# Reshaping a minibinder for sigma-70 region 2

The target was sigma-70 region 2 from Chitinophaga.

Target sequence: MKRKVEQHNDKQLLRRLRTGDPNALNDAYRQYRVWLLVVATTYLTDEAEAKTLVEDFFIECWDKNLFKDVRVPLRTFLFKTLTERCKKQGIQINMYP

Starting minibinder sequence: MSAKELAKEYQEAFKRSDDYEAIVDDFISKLKNGELTKEQAAAVFRLLVIALADHADDPKAVQLADRATDAYIKFLEENN

This is the structural model for those sequences.
């Protein structure tokens, strides 16, 4: 049984991000980078472009203070916002080519 | 079965059912059991990510995408 510690960790991480803790940004990047990179690669196919997009995504969230207004779980915000950016930047993928 | 055909079957399952968890768990099971080629796994995974992203307001869908991604990463590591 997975303990609620993982959900609590996300809440604590988001709280730290809201207060502008740069160590929290690094922690969030390390925790989520692989997941988000694999997700981005499904849209962009070029791994280098996907890596750059994920890195730029985290930098933009920080520079524009986007975490301050997040009212959903951190992983939900990250997944939704990243996939929206991938769709705008990447090739429109026809699920039935 | 081709990767494209398999992905279409998963897409049709999403259209027929709101039980995202069952559909994603089926994929994860097949990955773990070695039932998918690399081409099949990639095609289905891409479709699942896209489908789950359309439901990203549902935290369960996001958790399933996370779990599917973890399983897919392990599959890629084991097949390198």
């Amino acid at each position: 049984m997975k303990r609620k510690v993982e959900q609590h960790n996300d809440k604590q991480l988001l709280r730290r991000l809201r207060t502008g803790d740069p160590n929290a940004l690094n922690d969030a990047y390390r925790q989520y980078r692989v997941w988000l990179l694999v997700v981005a690669t499904t849209y962009l196919t070029d791994e280098a472009e996907a890596k750059t997009l994920v890195e730029d995504f985290f930098i933009e969230c920080w520079d524009k203070n986007l975490f301050k207004d997040v009212r959903v779980p951190l992983r939900t915000f990250l997944f939704k916002t990243l996939t929206e950016r991938c769709k705008k930047q990447g090739i429109q993928i026809n699920m039935y080519p | 079965m081709s990767a494209k055909e398999l992905a279409k079957e998963y897409q049709e399952a999403f259209k027929r059912s709101d039980d995202y968890e069952a559909i994603v768990d089926d994929f994860i099971s097949k990955l773990k059991n070695g039932e998918l080629t690399k081409e099949q796994a990639a095609a289905v995974f891409r479709l699942l990510v896209i489908a789950l992203a359309d439901h990203a307001d549902d935290p369960k869908a996001v958790q399933l995408a996370d779990r599917a991604t973890d399983a897919y990463i392990k599959f890629l590591e084991e097949n390198n």

All structures and binding outcomes here were predicted by computer, not measured.

## 1. Ile50 to Arg

The first mutation replaced Ile50, which sat in the binder's helix 3 against target Tyr43. The mutant was predicted to bind better and became the template for further changes. Arg50 kept the Tyr43 contact and added a hydrogen bond to the backbone of target Thr42. Its long stem probably stood in for isoleucine while its tip reached a polar partner.

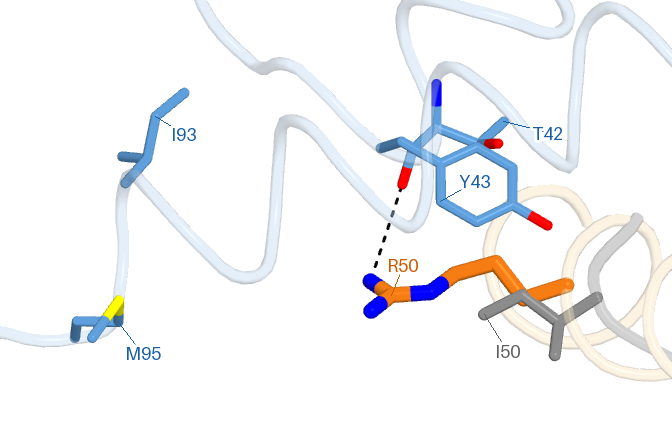
Ile50 to Arg, with the old side chain in gray, the new one in orange, and target residues including Thr42 and Tyr43 in blue. Each close-up shows one of several predicted models, with close polar atoms joined by dashes; the text follows the consensus of the predictions, so the two can differ.

## 2. Asp54 to Glu, Val62 to Tyr

Asp54 in helix 3 formed a salt bridge with target Lys87, and Val62 in helix 4 touched target Thr76 and Phe79. This mutant was predicted to bind far worse and was discarded. Glu54 kept the bridge, but Tyr62 traded target Phe79 for Arg75, and helix 4 lost contacts with target Trp35. The bulky tyrosine seemed the likelier cause, though neither mutation was tested alone.

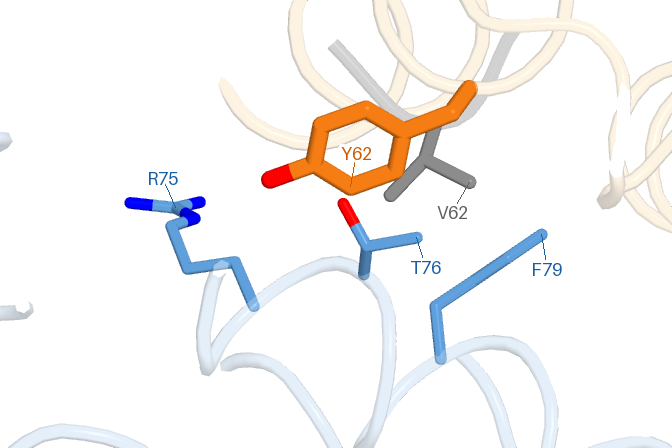
Val62 to Tyr beside target Arg75, Thr76 and Phe79.

## 3. Arg50 to Asp, Asp54 to His, Asp57 to Glu

Arg50 touched target Thr42 and Tyr43, while Asp54 and the loop residue Asp57 paired with target Lys87 and Lys80, respectively. Predicted binding was worse, so the template stayed. Glu57 kept its salt bridge, and Asp50 took over the one to Lys87, which His54 only grazed. With those charges still paired, losing the arginine's contacts was a plausible explanation.

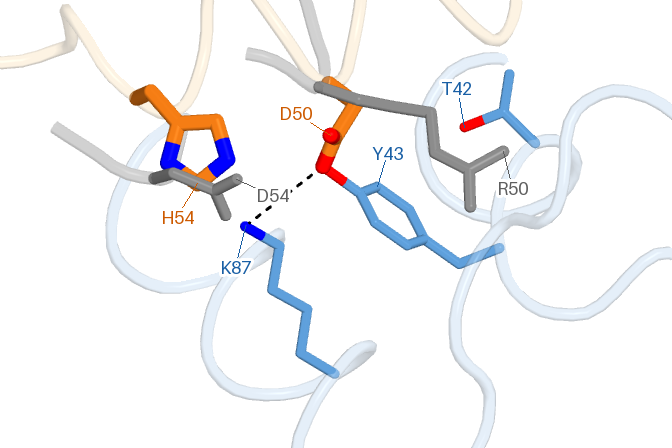
Arg50 to Asp and Asp54 to His near target Thr42, Tyr43 and Lys87.

## 4. Arg46 to Lys, Asp66 to Ile, Ile73 to Val

Arg46 in helix 3 rested on target Thr42. In helix 4, Asp66 touched target Trp35 and formed a salt bridge with target Arg75, while Ile73 met target Val38. Together the mutations were predicted to improve binding, and all three entered the template.

Lys46 stayed on Thr42, Ile66 lay against target Trp35, Arg75 and Thr76, and Val73 reached both Trp35 and Val38. The binder settled differently, gaining a hydrogen bond from its Asp70 to Trp35 and losing the bridge from its Asp57 to target Lys80. A closer fit around the tryptophan may have outweighed the lost charge pairs.

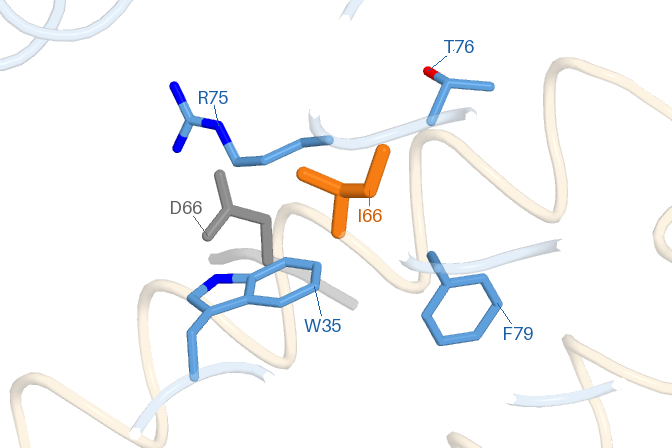
Asp66 to Ile among target Trp35, Arg75, Thr76 and Phe79.

## 5. Phe45 to Asp

Phe45 in helix 3 laid its ring against target Val38 and Thr42. With aspartate there, the design was predicted to bind far worse and was dropped. Asp45 only brushed Val38. A short, charged side chain probably could not cover this largely nonpolar patch, and would be costly to shield from water.

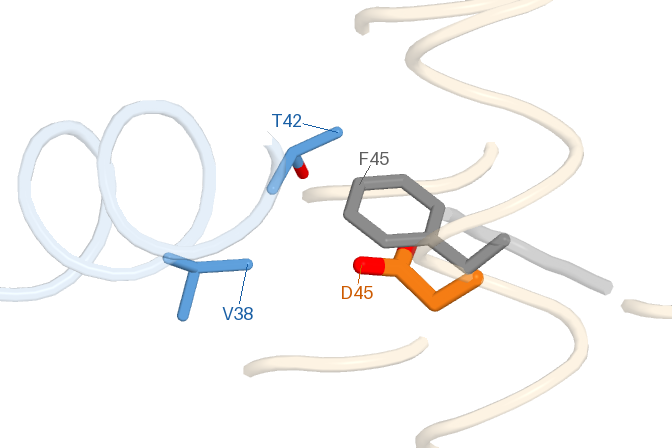
Phe45 to Asp opposite target Val38 and Thr42.

## 6. Val49 to Leu, Asp54 to Gln, Ile66 to Gln

Val49 in helix 3 touched target Thr42 and Phe79, Asp54 paired with target Lys87, and Ile66 spanned target Trp35, Arg75 and Thr76. The mutant was predicted to bind worse and was not kept. In the repositioned binder, Leu49 met target Val39 instead, Gln54 had no lasting partner, and Gln66 retained only Trp35. The bridge from binder Asp57 to target Lys80 returned, but apparently could not offset these losses.

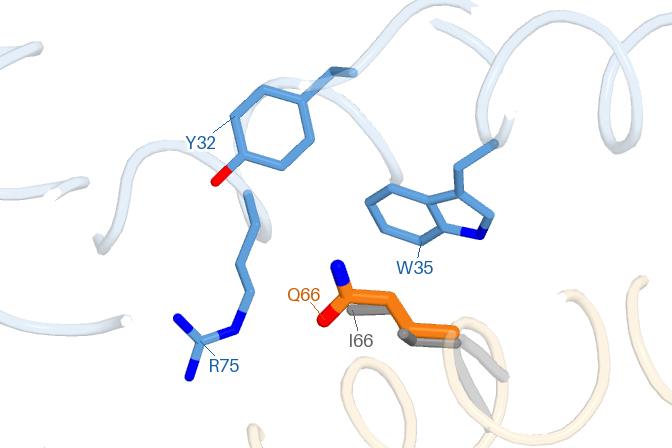
Ile66 to Gln near target Tyr32, Trp35 and Arg75, with the old binder superimposed on the new pose.

## 7. Ala65 to Leu, Thr69 to Arg

These small helix 4 residues faced the target, Ala65 at its Phe79 and Thr69 at its Trp35 and Val39. Enlarging both was predicted to make binding far worse, leaving the template unchanged. The mutant could not be placed reliably on the target, so its contacts were unknown. One or both side chains may have been too large to fit.

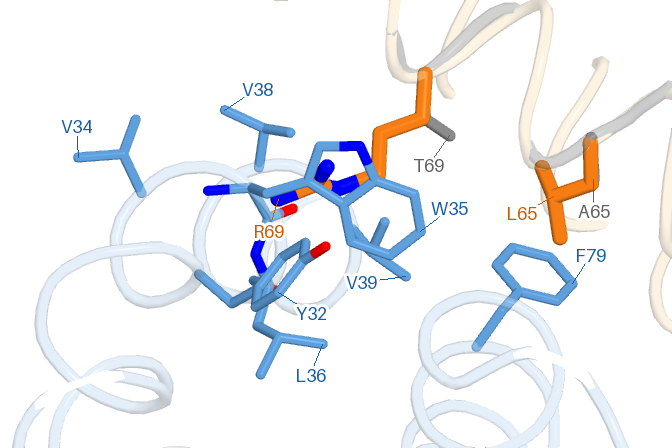
Ala65 to Leu and Thr69 to Arg, overlaid on the template's pose near target Trp35, Val39 and Phe79.

## 8. Val62 to Lys

In the template, Val62 sat against target Thr76 and Lys80. The lysine mutant was predicted to bind far worse and was set aside. Again, no dependable binding arrangement emerged. Repulsion from Lys80 may have contributed, and the earlier tyrosine mutant also suggested that this position had little room for a large side chain.

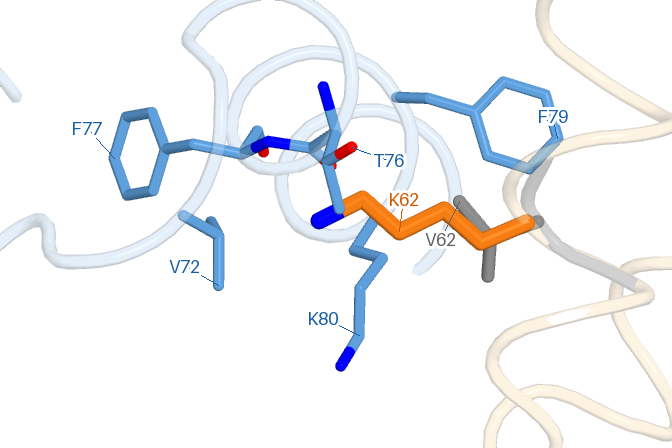
Val62 to Lys, overlaid on the template's pose near target Thr76, Phe79 and Lys80.

## 9. Lys46 to Arg

This mutation restored the starting residue where Lys46 touched target Thr42. Predicted binding was about the same, and the template kept lysine. Arginine made the same contact, so either long, positive side chain seemed adequate. The gain in mutant 4 therefore probably came from position 66, position 73 or both.

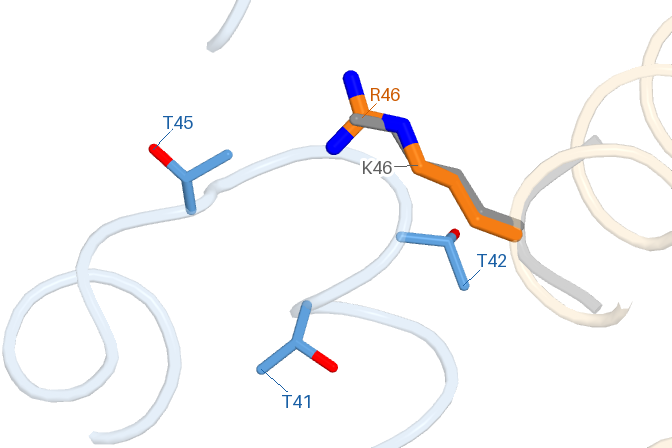
Lys46 to Arg beside target Thr41, Thr42 and Thr45.

## 10. Phe45 to Val, Ala53 to Thr

Phe45 covered target Val38 and Thr42. Ala53, farther along helix 3, nestled against target Phe79 and Thr83, with its backbone hydrogen-bonded to target Lys87. The double mutant was predicted to bind far worse and was discarded.

Val45 scarcely reached Thr42. Thr53 gained a hydrogen bond to target Tyr43 but left Thr83, and binder Asp54 lost its bridge to Lys87. Too little bulk at 45, too much at 53, or both could have been responsible.

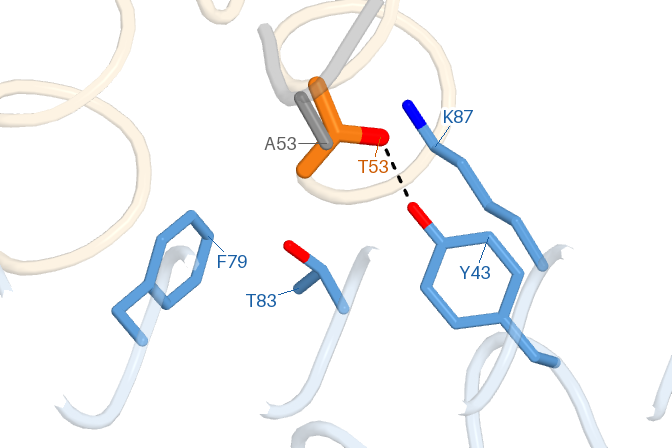
Ala53 to Thr among target Tyr43, Phe79, Thr83 and Lys87.

## 11. Ala53 to Tyr

Here Ala53 alone was changed, at its seat against target Phe79 and Thr83. The prediction was for far worse binding, so alanine stayed. Tyr53 touched target Thr83 and Lys87, but the Phe79 contact, the backbone hydrogen bond and the neighboring Asp54 salt bridge all disappeared. The ring probably prevented the close approach that a methyl group allowed.

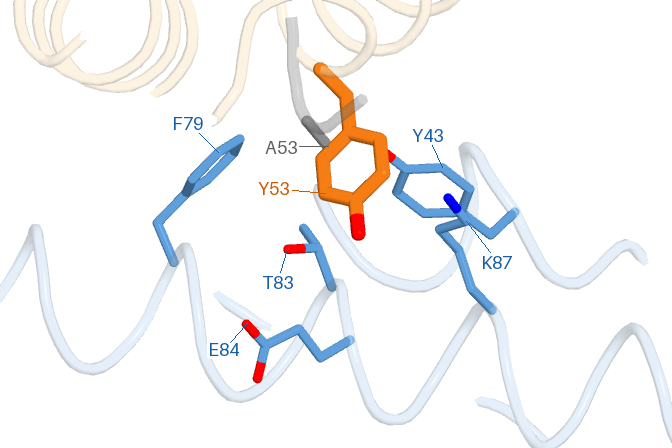
Ala53 to Tyr with target Phe79, Thr83, Glu84 and Lys87.

## 12. Ala53 to Leu, Leu76 to Val

Ala53, next to target Phe79 and Thr83, was replaced along with Leu76, a helix 4 residue that skimmed target Val38. This mutant was predicted to bind far worse and was dropped. Val76 made no consistent contact. Leu53 touched target Tyr43, Phe79 and Thr83, yet the hydrogen bond and salt bridge to target Lys87 were gone. Even nonpolar bulk at 53 appeared to disturb the interactions around it.

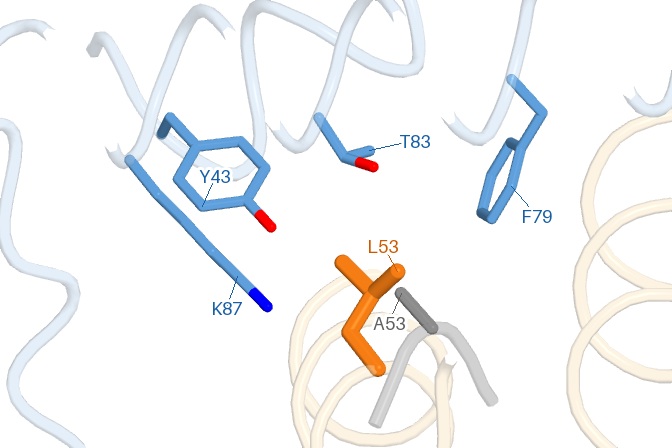
Ala53 to Leu near target Tyr43, Phe79, Thr83 and Lys87.

## 13. Leu47 to Ile, Ala51 to Thr

Neither Leu47 nor Ala51, both in helix 3, had a regular partner on the target. The mutant was predicted to bind better and became the new template. The new residues made no lasting target contacts either, but binder Phe45 now reached target Val39, and Ala56 in the binder's loop met target Lys80. A subtle adjustment of the helix was possible, though direct contacts did not explain the gain.

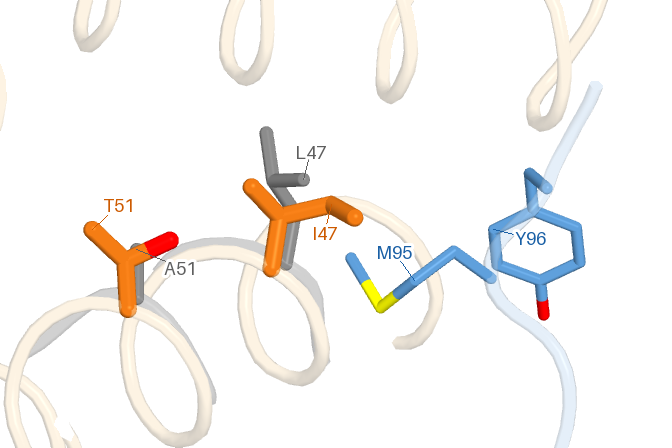
Leu47 to Ile and Ala51 to Thr with target Met95 and Tyr96.

## 14. Lys8 to Thr

Lys8 lay in helix 1, without any persistent contact with the target. Swapping it left predicted binding essentially unchanged, and the mutation was not adopted. Thr8 did not engage the target either, which probably explained why it mattered so little.

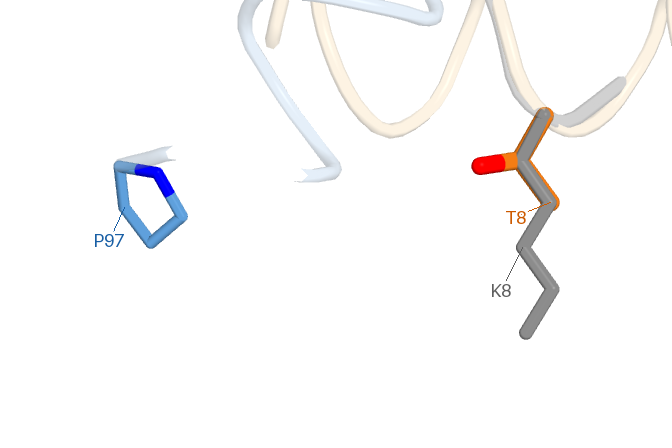
Lys8 to Thr with target Pro97.

## 15. Gln11 to Met, Phe45 to His

Gln11 in helix 1 had no stable target partner, whereas Phe45 now covered target Val38, Val39 and Thr42. The mutant was predicted to bind worse, and the template stood. Met11 remained outside the interface, and His45 made only glancing contact with Val38 and Thr42. Although aromatic, histidine was probably too small and polar to replace phenylalanine.

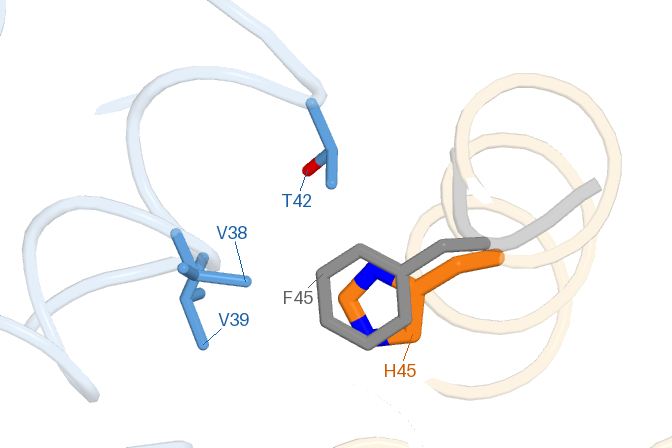
Phe45 to His facing target Val38, Val39 and Thr42.

## 16. Val49 to Leu, Ile66 to Glu, Glu77 to Phe

Val49 touched target Thr42 and Phe79, Ile66 met target Trp35, Arg75 and Thr76, and Glu77 in helix 4 had no regular target contact. The combination was predicted to bind far worse and was rejected.

Leu49 added target Val39, Glu66 formed a salt bridge with Arg75 but left Thr76, and Phe77 stayed unengaged. The binder moved, and its Phe45 and Thr69 lost Val39. Mutant 6 had also shifted with Leu49 and a polar residue at 66, so either feature could have spoiled the fit.

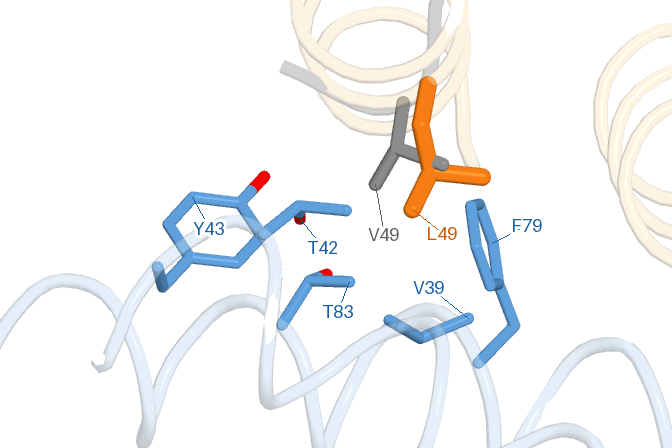
Val49 to Leu among target Val39, Thr42, Tyr43 and Phe79.

## The final design

Mutant 13 was the best overall and was predicted to bind far better than the starting design. It carried Arg46 to Lys, Leu47 to Ile, Ile50 to Arg, Ala51 to Thr, Asp66 to Ile and Ile73 to Val.

Final sequence: MSAKELAKEYQEAFKRSDDYEAIVDDFISKLKNGELTKEQAAAVFKILVRTLADHADDPKAVQLAIRATDAYVKFLEENN

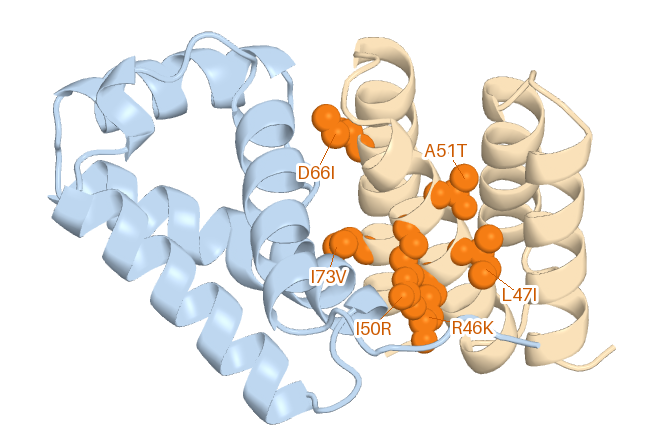
The final complex, with the target in pale blue, the binder in pale orange and the mutated side chains as orange spheres.

## What this target wants from a binder

The predictions favored a close, largely nonpolar fit from binder helices 3 and 4. On helix 3, that meant a large hydrophobic ring at 45 over target Val38, Val39 and Thr42, and a tiny alanine at 53 against target Phe79 and Thr83. Arginine was preferred at 50, beside target Tyr43. Val49 and the salt bridge from Asp54 to target Lys87 remained in the best design, while position 46 accepted lysine or arginine.

On helix 4, the favored side chains were compact: Val62 at target Thr76 and Lys80, Ala65 at target Phe79, and Thr69 at target Trp35 and Val39. Nonpolar Ile66 and Val73 also lined Trp35, while binder Asp70 hydrogen-bonded to it and paired with target Arg75. Several of these preferences rested on mutations made together.

The predictions argued most clearly against smaller or polar residues at 45, bulk at 53, lysine at 62, and enlarging 65 and 69 together. They also discouraged chasing salt bridges at the expense of fit, since mutants that regained them while disturbing the packing were predicted to bind worse.